# Antibody variants against a YlxR domain-containing protein

The target was a YlxR domain-containing protein from Actinomycetes: MRTCVGCRQCRPAAELVRLVADTGVNPPVVVIDHRKTMSGRGAWLHPDPECLGLAVQRKAFVRAFRIGGLTVDSDLLMREIESVATQRGRHKPATEEQVAEDMSTP

The starting Fv, with heavy (H:) and light (L:) chains each numbered sequentially, was: VH: QVQLVQSGAEVKKPGSSVKVSCKASGGSFDINYMSWVRQAPGQGLEYLGWILPDLDYAKYNEKFKGRVTITADKSTSTAYMELSSLRSEDTAVYYCARLASPRSSDGAFDYWGQGTMVTVSS VL: DVVMTQSPLSLPVTLGQPASISCRSSQSLVYDGGNTTLYWFQQRPGQSPRRLIYKASNRDSGVPDRFSGSGSGTDFTLKISRVEAEDVGVYYCMQWNFFSLTFGQGTKLEIK

Modelled complex:
């Protein structure tokens, strides 16, 4: 269970993405830790535009990472979280068998 | 209570552009989606895109990619939709809407503007 | 892109009788945490759309209890238990998969 820094809800980590500060560049930048294996402080976020917006508004990444000069590239992060959401099957195609179940419900 | 007030009706020639404004009052503007939806006469609702003003990030319906630009001015709490290279089939009522997202808590409200008629004719 | 398909597109109903509108999506609308991102809207003649149902089955505040939504996965239904004159209009289902929105074609409800 981890807390989303956007909406502040506690959810299973599998529903969230882990973000870390990449201090190997100057200025440091927030990046997605896709495999959840990168060292350092982590922040957790729902991969949706609303939670990203809330996290930016609340300066949640600056507070979580405590790194001066930290940059947040919202356009890049938005594209990356959409990619993560798609890969996790949030947009799974319908199956043909689901039509039969609707006939059993008046 | 949120209110969305749109700019007035427009008559345009084919090939020109139109920019419709949507001024929000009440509630937070910056962190909420502003969506644009149109409806041609006698037709259904068609999504154009949304903007999240705090991120200055807009996402568009691919059907309109390259012709639609959605922007926001946080200082005036106003969203804009610009449609370029107008055709007669772009004649429609254009709505702005602040729709509660799938992430929103139960009981969050939707708000719709009054609509802006855009007529494209020779 | 998610495609939303409504049936019927035209629905003449006798006052006081039930009405049922079907909506089918090309993809499952069930997301993490069991949330179903399906919404129903009503558009009365000459008016802006109004949300009736959010997340498949939850009635909005001020919506009469004769309206109900049901369904899961890809198949959804809006029911009106007893149609009243004020229910005339066009009904739309909509999905919002966090990134993109899609409306169904609309179902025009008329009194016979």
């Amino acid at each position: 269970m981890r807390t989303c820094v956007g909406c502040r809800q506690c959810r299973p980590a599998a529903e969230l993405v882990r973000l870390v500060a990449d201090t190997g560049v100057n200025p440091p930048v927030v990046v997605i830790d896709h495999r959840k294996t990168m060292s350092g402080r982590g922040a957790w976020l729902h991969p949706d535009p609303e939670c990203l917006g809330l996290a930016v508004q609340r300066k949640a990444f600056v507070r979580a990472f405590r790194i001066g000069g930290l940059t947040v590239d919202s356009d890049l992060l938005m594209r990356e979280i959409e990619s993560v959401a798609t890969q996790r099957g949030r947009h799974k195609p319908a199956t043909e068998e689901q039509v039969a179940e609707d006939m059993s419900t008046p | 209570q949120v209110q969305l007030v749109q700019s007035g009706a427009e008559v345009k020639k084919p090939g020109s552009s139109v920019k419709v404004s949507c001024k929000a009052s009440g509630g937070s503007f910056d962190i909420n989606y502003m969506s644009w939806v149109r409806q041609a006469p006698g037709q259904g609702l068609e999504y154009l895109g949304w903007i999240l003003p705090d991120l200055d990030y807009a996402k568009y319906n691919e059907k309109f990619k390259g012709r639609v630009t959605i922007t926001a001015d946080k200082s005036t709490s106003t969203a804009y939709m610009e449609l370029s290279s107008l055709r007669s089939e772009d004649t429609a009522v254009y709505y702005c809407a602040r729709l509660a997202s799938p992430r929103s808590s139960d009981g969050a409200f939707d708000y719709w503007g009054q609509g802006t008629m855009v007529t494209v004719s020779s | 892109d998610v495609v939303m398909t409504q049936s019927p597109l035209s629905l003449p109903v006798t006052l006081g009788q039930p009405a049922s509108i079907s909506c089918r999506s090309s993809q499952s609308l069930v997301y993490d945490g069991g949330n179903t991102t399906l919404y129903w809207f009503q558009q009365r003649p000459g008016q802006s759309p109004r949300r009736l149902i959010y997340k498949a089955s939850n009635r909005d505040s001020g919506v009469p209890d004769r309206f109900s939504g049901s369904g899961s996965g890809t198949d959804f239904t809006l029911k009106i238990s007893r149609v009243e004159a004020e229910d005339v209009g066009v009904y739309y289902c909509m999905q919002w998969n966090f990134f993109s929105l899609t409306f169904g074609q609309g179902t025009k409800l008329e009194i016979k």

All structures and binding effects described here were computed, and none was measured.

## Round 1

H:p.Ser101Asn was paired with L:p.Tyr31Leu. H:Ser101, in CDR-H3, hydrogen-bonded to target Glu50, whereas L:Tyr31, in CDR-L1, had no stable target contact.

Predicted binding was reduced relative to the starting design, which remained the reference. H:Asn101 kept the hydrogen bond and packed against target Glu50, L:Leu31 made no stable contact, and the binder shifted. Neither swap could be blamed individually.

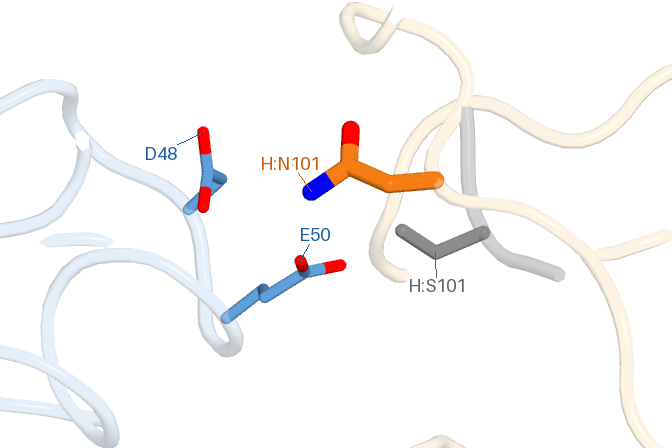
H:p.Ser101Asn beside target Asp48 and Glu50, with the old side chain gray, the new one orange and target residues blue. In every panel, a dashed line is a polar contact in that particular model; the discussion ignores those that don't recur across predictions.

## Round 2

L:p.Phe99His changed a CDR-L3 ring that lay against target Asp48, Pro49, Ile81, Glu82 and Ala85.

The calculation strongly disfavored the swap. The binder could not be placed reliably, perhaps because the smaller, more polar histidine suited this partly hydrophobic patch poorly.

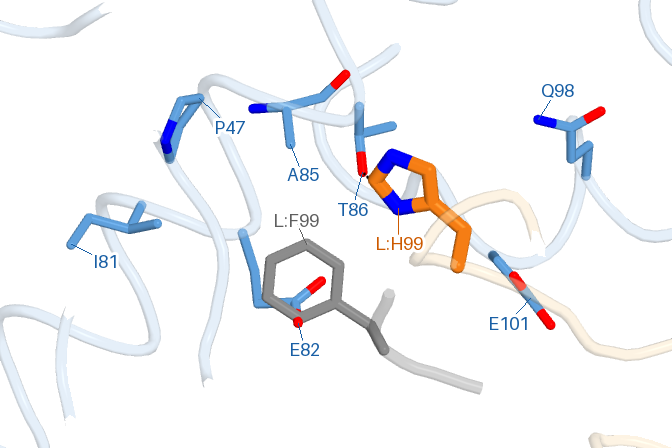
L:p.Phe99His with target Ile81, Glu82 and Ala85.

## Round 3

L:p.Phe98Leu replaced the neighboring ring, which touched target Asp48.

The variant was expected to be a weaker binder. Leucine still reached target Asp48, and H:Arg103 gained packing there, but the binding pose moved. The broad aromatic face may have seated the loop better.

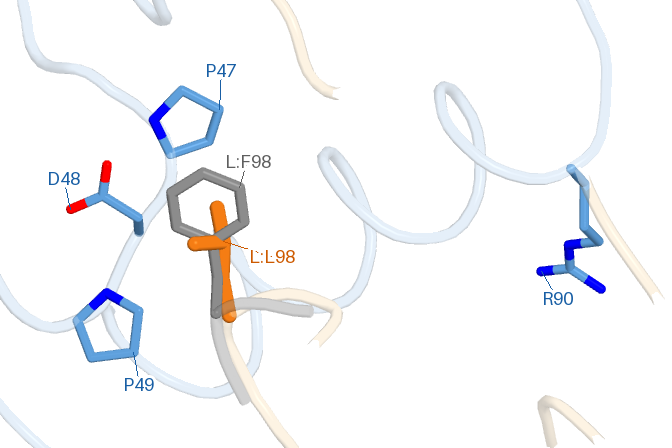
L:p.Phe98Leu with target Pro47, Asp48 and Pro49.

## Round 4

L:p.Gly33Glu added an acidic side chain in CDR-L1, where glycine had grazed target Arg11 and Glu15.

Predicted binding was essentially unchanged, and the swap was not kept. L:Glu33 lay near the like charge of target Glu15, while H:Arg103 gained a hydrogen bond to target His46 and packing against target Asp48. These effects may have offset each other.

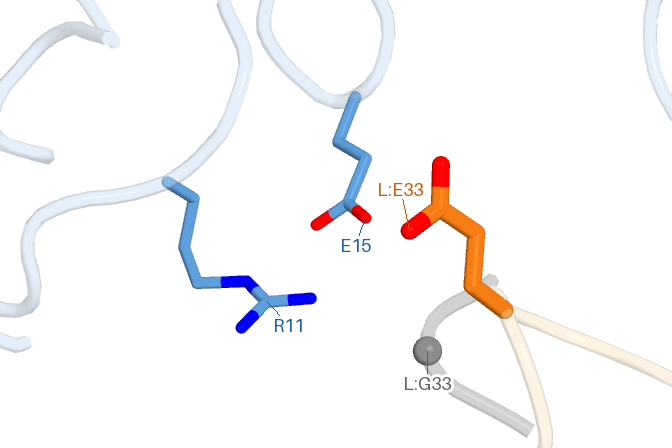
L:p.Gly33Glu with target Arg11 and Glu15.

## Round 5

H:p.Ser105Asp in CDR-H3 accompanied L:p.Thr37Asp in CDR-L1. Neither original residue contacted the target consistently.

The predicted effect was strongly negative. Neither aspartate formed a lasting contact, yet the pose changed. Extra negative charge may have been unwelcome near an acidic target surface, although the contacts established no cause.

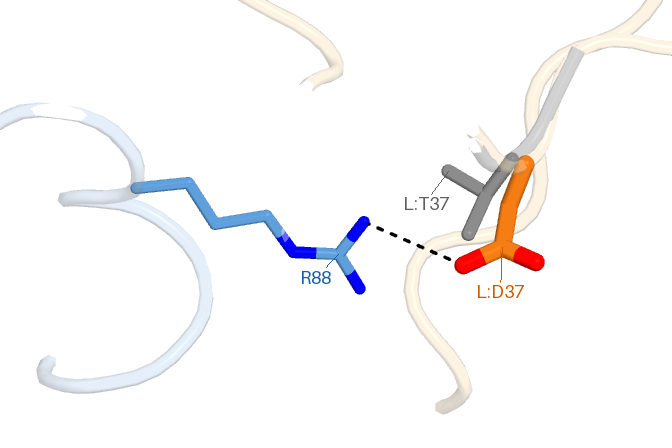
L:p.Thr37Asp with target Arg88, the old binder superimposed on the new pose.

## Round 6

L:p.Phe99Ile substituted a branched aliphatic side chain for the ring touching target Asp48, Pro49, Ile81, Glu82 and Ala85.

The calculation disfavored it. In an altered pose, isoleucine retained target Pro49, Glu82 and Ala85 but lost Asp48 and Ile81. A new hydrogen bond from H:Tyr57 to target Glu82 and a salt bridge from L:Asp32 to target Arg88 did not compensate. The patch apparently needed the ring's reach as well as its hydrophobicity.

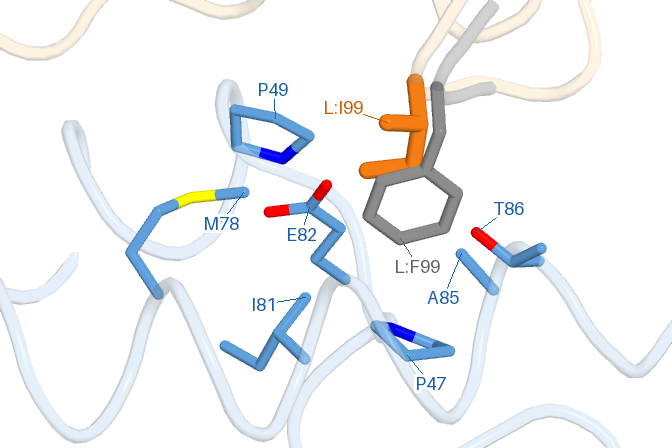
L:p.Phe99Ile with target Pro49, Ile81, Glu82 and Ala85.

## Round 7

L:p.Gln27His altered a CDR-L1 residue with no regular partner on the target.

The predicted effect was neutral, so the reference stood. Histidine packed against target Arg90, and H:Arg103 gained a hydrogen bond to target His46, but these additions seemed to contribute little.

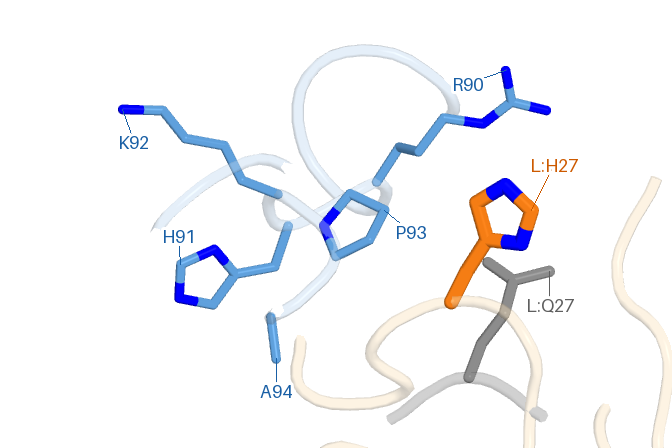
L:p.Gln27His with target Arg90, His91 and Lys92.

## Round 8

H:p.Tyr33Phe was combined with L:p.Thr37Ser. H:Tyr33, in CDR-H1, rested on target Pro49 and Glu50, while L:Thr37 had no stable contact.

Predicted binding improved, and this variant became the reference. H:Phe33 kept the same partners, L:Ser37 remained unengaged, and L:Phe98 gained packing against target Pro49 and Glu50. Removing the tyrosine hydroxyl may have eased burial of the ring, but the two swaps were not tested separately.

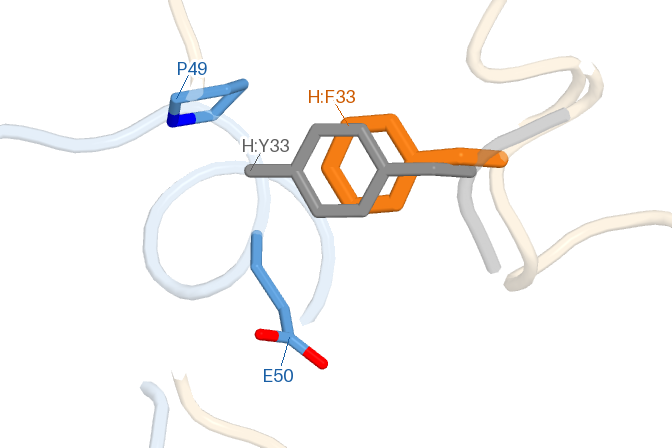
H:p.Tyr33Phe with target Pro49 and Glu50.

## Round 9

L:p.Ser28Gly removed a CDR-L1 side chain that lacked any persistent target contact.

The calculation showed no clear preference, and serine stayed. Glycine was likewise unengaged, consistent with a position outside the interface.

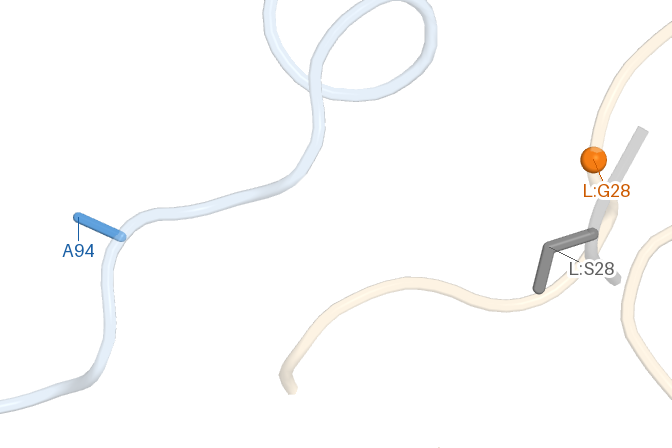
L:p.Ser28Gly with target Ala94.

## Round 10

H:p.Tyr57Pro replaced a CDR-H2 tyrosine that leaned on target Met78.

A much weaker binder was expected. Proline touched target Asp75 instead, the binder moved, and H:Leu55 lost contact with target Val56. Both the missing aromatic ring and proline's backbone constraint could have unsettled the loop.

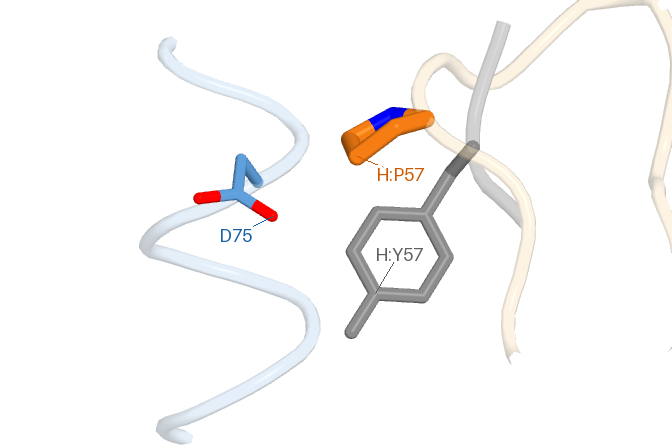
H:p.Tyr57Pro with target Asp75, the old binder superimposed on the new pose.

## Round 11

L:p.Val30Leu lengthened a CDR-L1 side chain that brushed target Lys92.

Predicted binding was about the same, leaving the reference in place. Leucine found no stable partner, suggesting that the original contact mattered little.

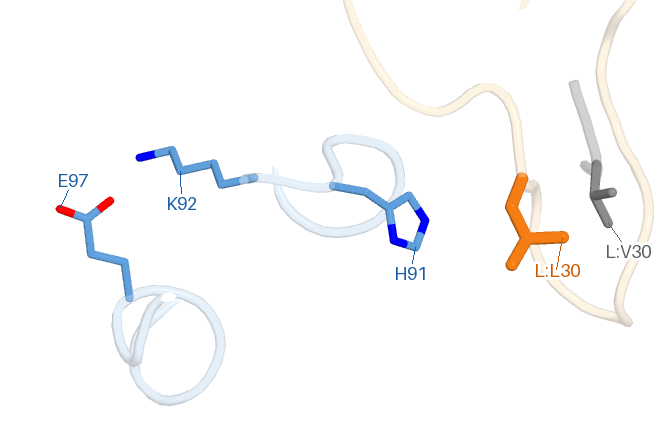
L:p.Val30Leu with target His91, Lys92 and Glu97.

## Round 12

L:p.Phe99Lys introduced a positive charge where phenylalanine covered target Pro49, Ile81, Glu82 and Ala85.

Predicted binding was sharply reduced, and no reliable pose emerged. Although target Glu82 offered an opposite charge, this result, like those for histidine and isoleucine, suggested a preference for a large nonpolar ring.

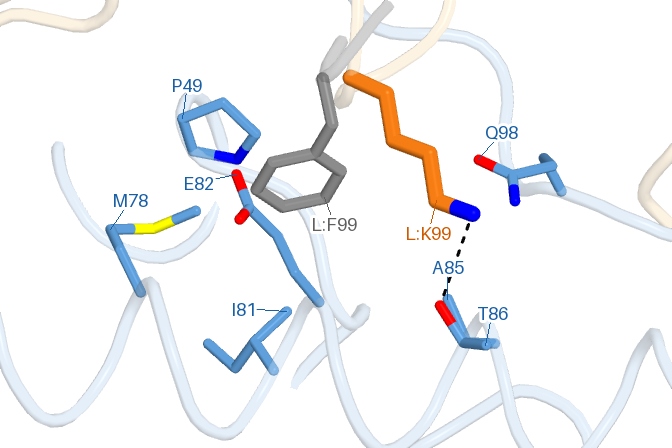
L:p.Phe99Lys with target Pro49, Ile81, Glu82 and Ala85.

## Round 13

L:p.Asp32Ser removed a CDR-L1 charge in marginal contact with target Glu15 and Lys92.

The predicted effect was negligible, and aspartate was retained. Serine only skimmed target Glu15, so the position was probably too loosely engaged for its charge to matter.

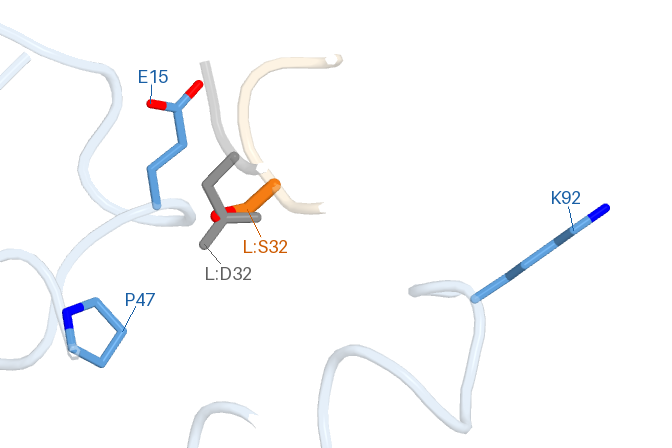
L:p.Asp32Ser with target Glu15, Pro47 and Lys92.

## Round 14

H:p.Ile31Gln placed an amide in CDR-H1, where isoleucine had packed against target Gln57.

The calculation favored the swap, which entered the reference. Glutamine only grazed target Gln57, so the contacts did not explain the gain. A polar side chain may simply have suited a partly exposed position.

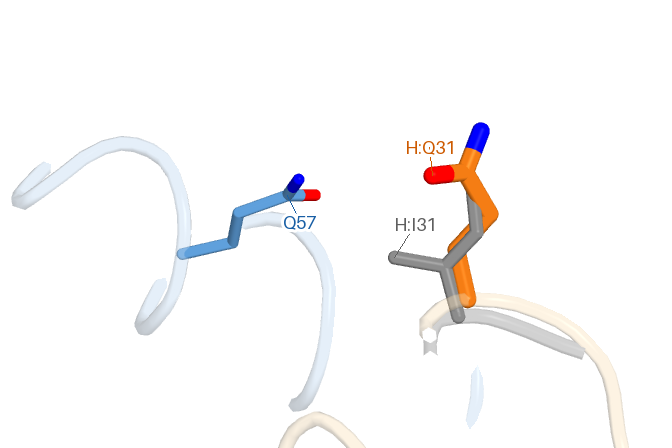
H:p.Ile31Gln with target Gln57.

## Round 15

H:p.Asp54Val exchanged a CDR-H2 carboxylate, in faint contact with target Gln57, for a small hydrophobic side chain.

The predicted effect was positive, and the variant became the reference. Valine settled against target Gly53 and Gln57, one helical turn apart. It probably covered the surface left open by glycine without the cost of desolvating a charge.

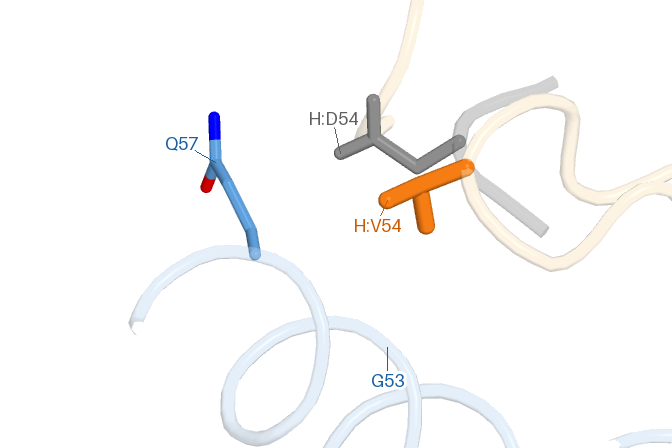
H:p.Asp54Val with target Gly53 and Gln57.

## Round 16

H:p.Trp50Ile replaced a CDR-H2 indole that rested against target Pro49.

Predicted binding hardly changed, and tryptophan was kept. Isoleucine made no stable contact, but H:Tyr57 left target Asp75 to pack against Pro49 and hydrogen-bond to Glu82, while H:Arg103 reached target Cys7. This rearrangement may have compensated for the missing indole.

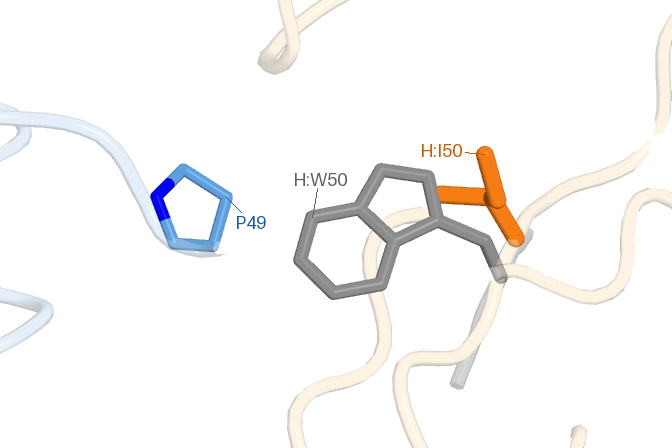
H:p.Trp50Ile with target Pro49.

## Round 17

H:p.Leu55Phe enlarged a CDR-H2 side chain that contacted target Pro49, Leu52, Gly53, Val56, Ser74 and Met78.

The swap was heavily disfavored by the calculation. Phenylalanine kept those partners except target Pro49, which H:Leu52 and L:Phe98 also lost. H:Val54 parted from target Gly53, although H:Arg103 gained packing against target Glu50. The ring was probably too bulky, holding neighboring residues away from the target.

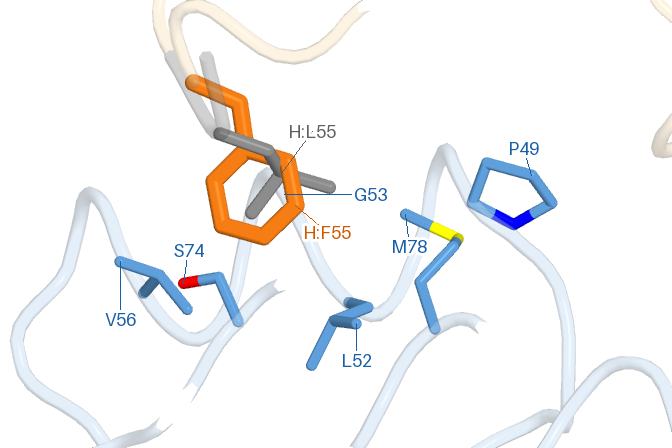
H:p.Leu55Phe with target Pro49, Leu52, Gly53, Val56, Ser74 and Met78.

## The resulting design

The best design was the reference from round 15, carrying H:p.Ile31Gln, H:p.Tyr33Phe, H:p.Asp54Val and L:p.Thr37Ser. It was expected to be a much stronger binder than the start, and its interface was modelled with confidence.

Its sequence was: VH: QVQLVQSGAEVKKPGSSVKVSCKASGGSFDQNFMSWVRQAPGQGLEYLGWILPVLDYAKYNEKFKGRVTITADKSTSTAYMELSSLRSEDTAVYYCARLASPRSSDGAFDYWGQGTMVTVSS VL: DVVMTQSPLSLPVTLGQPASISCRSSQSLVYDGGNTSLYWFQQRPGQSPRRLIYKASNRDSGVPDRFSGSGSGTDFTLKISRVEAEDVGVYYCMQWNFFSLTFGQGTKLEIK

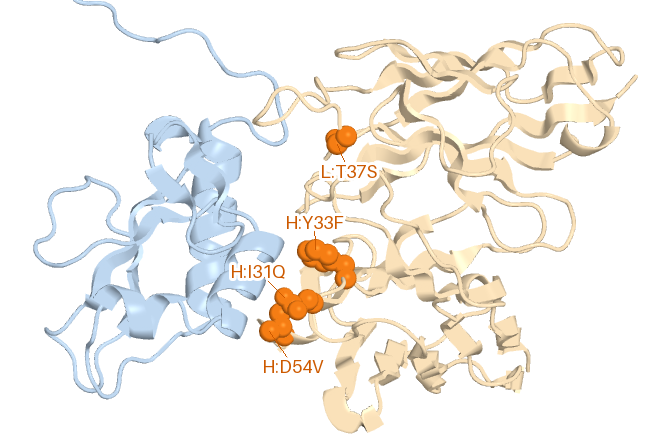
The final complex, with the target pale blue, the binder pale orange and side chains that differ from the start as orange spheres.

## What the predictions favored

The predictions favored closely fitted nonpolar packing around target Pro49 and the adjoining helical surfaces. Phenylalanine was preferred to every alternative tried at L:98 and L:99, leucine to phenylalanine at H:55, and tyrosine to proline at H:57. H:Phe33, favored together with L:Ser37, also covered target Pro49, as did H:Leu52 and the more replaceable H:Trp50. Near target Gln57, the calculation preferred a small hydrophobic residue at H:54 and a polar amide at H:31, which touched target Leu54 in the final model.

Polar contacts complemented this packing. H:Lys59 and H:Arg103 formed salt bridges with target Glu82 and Asp48, respectively, and H:Ser101 hydrogen-bonded to target Glu50, although none of these was tested alone.

The predictions argued against polar or charged residues at L:99, smaller aliphatic replacements for the CDR-L3 rings, extra bulk at H:55, proline at H:57 and paired aspartates at H:105 and L:37. Single swaps along the CDR-L1 fringe made little predicted difference.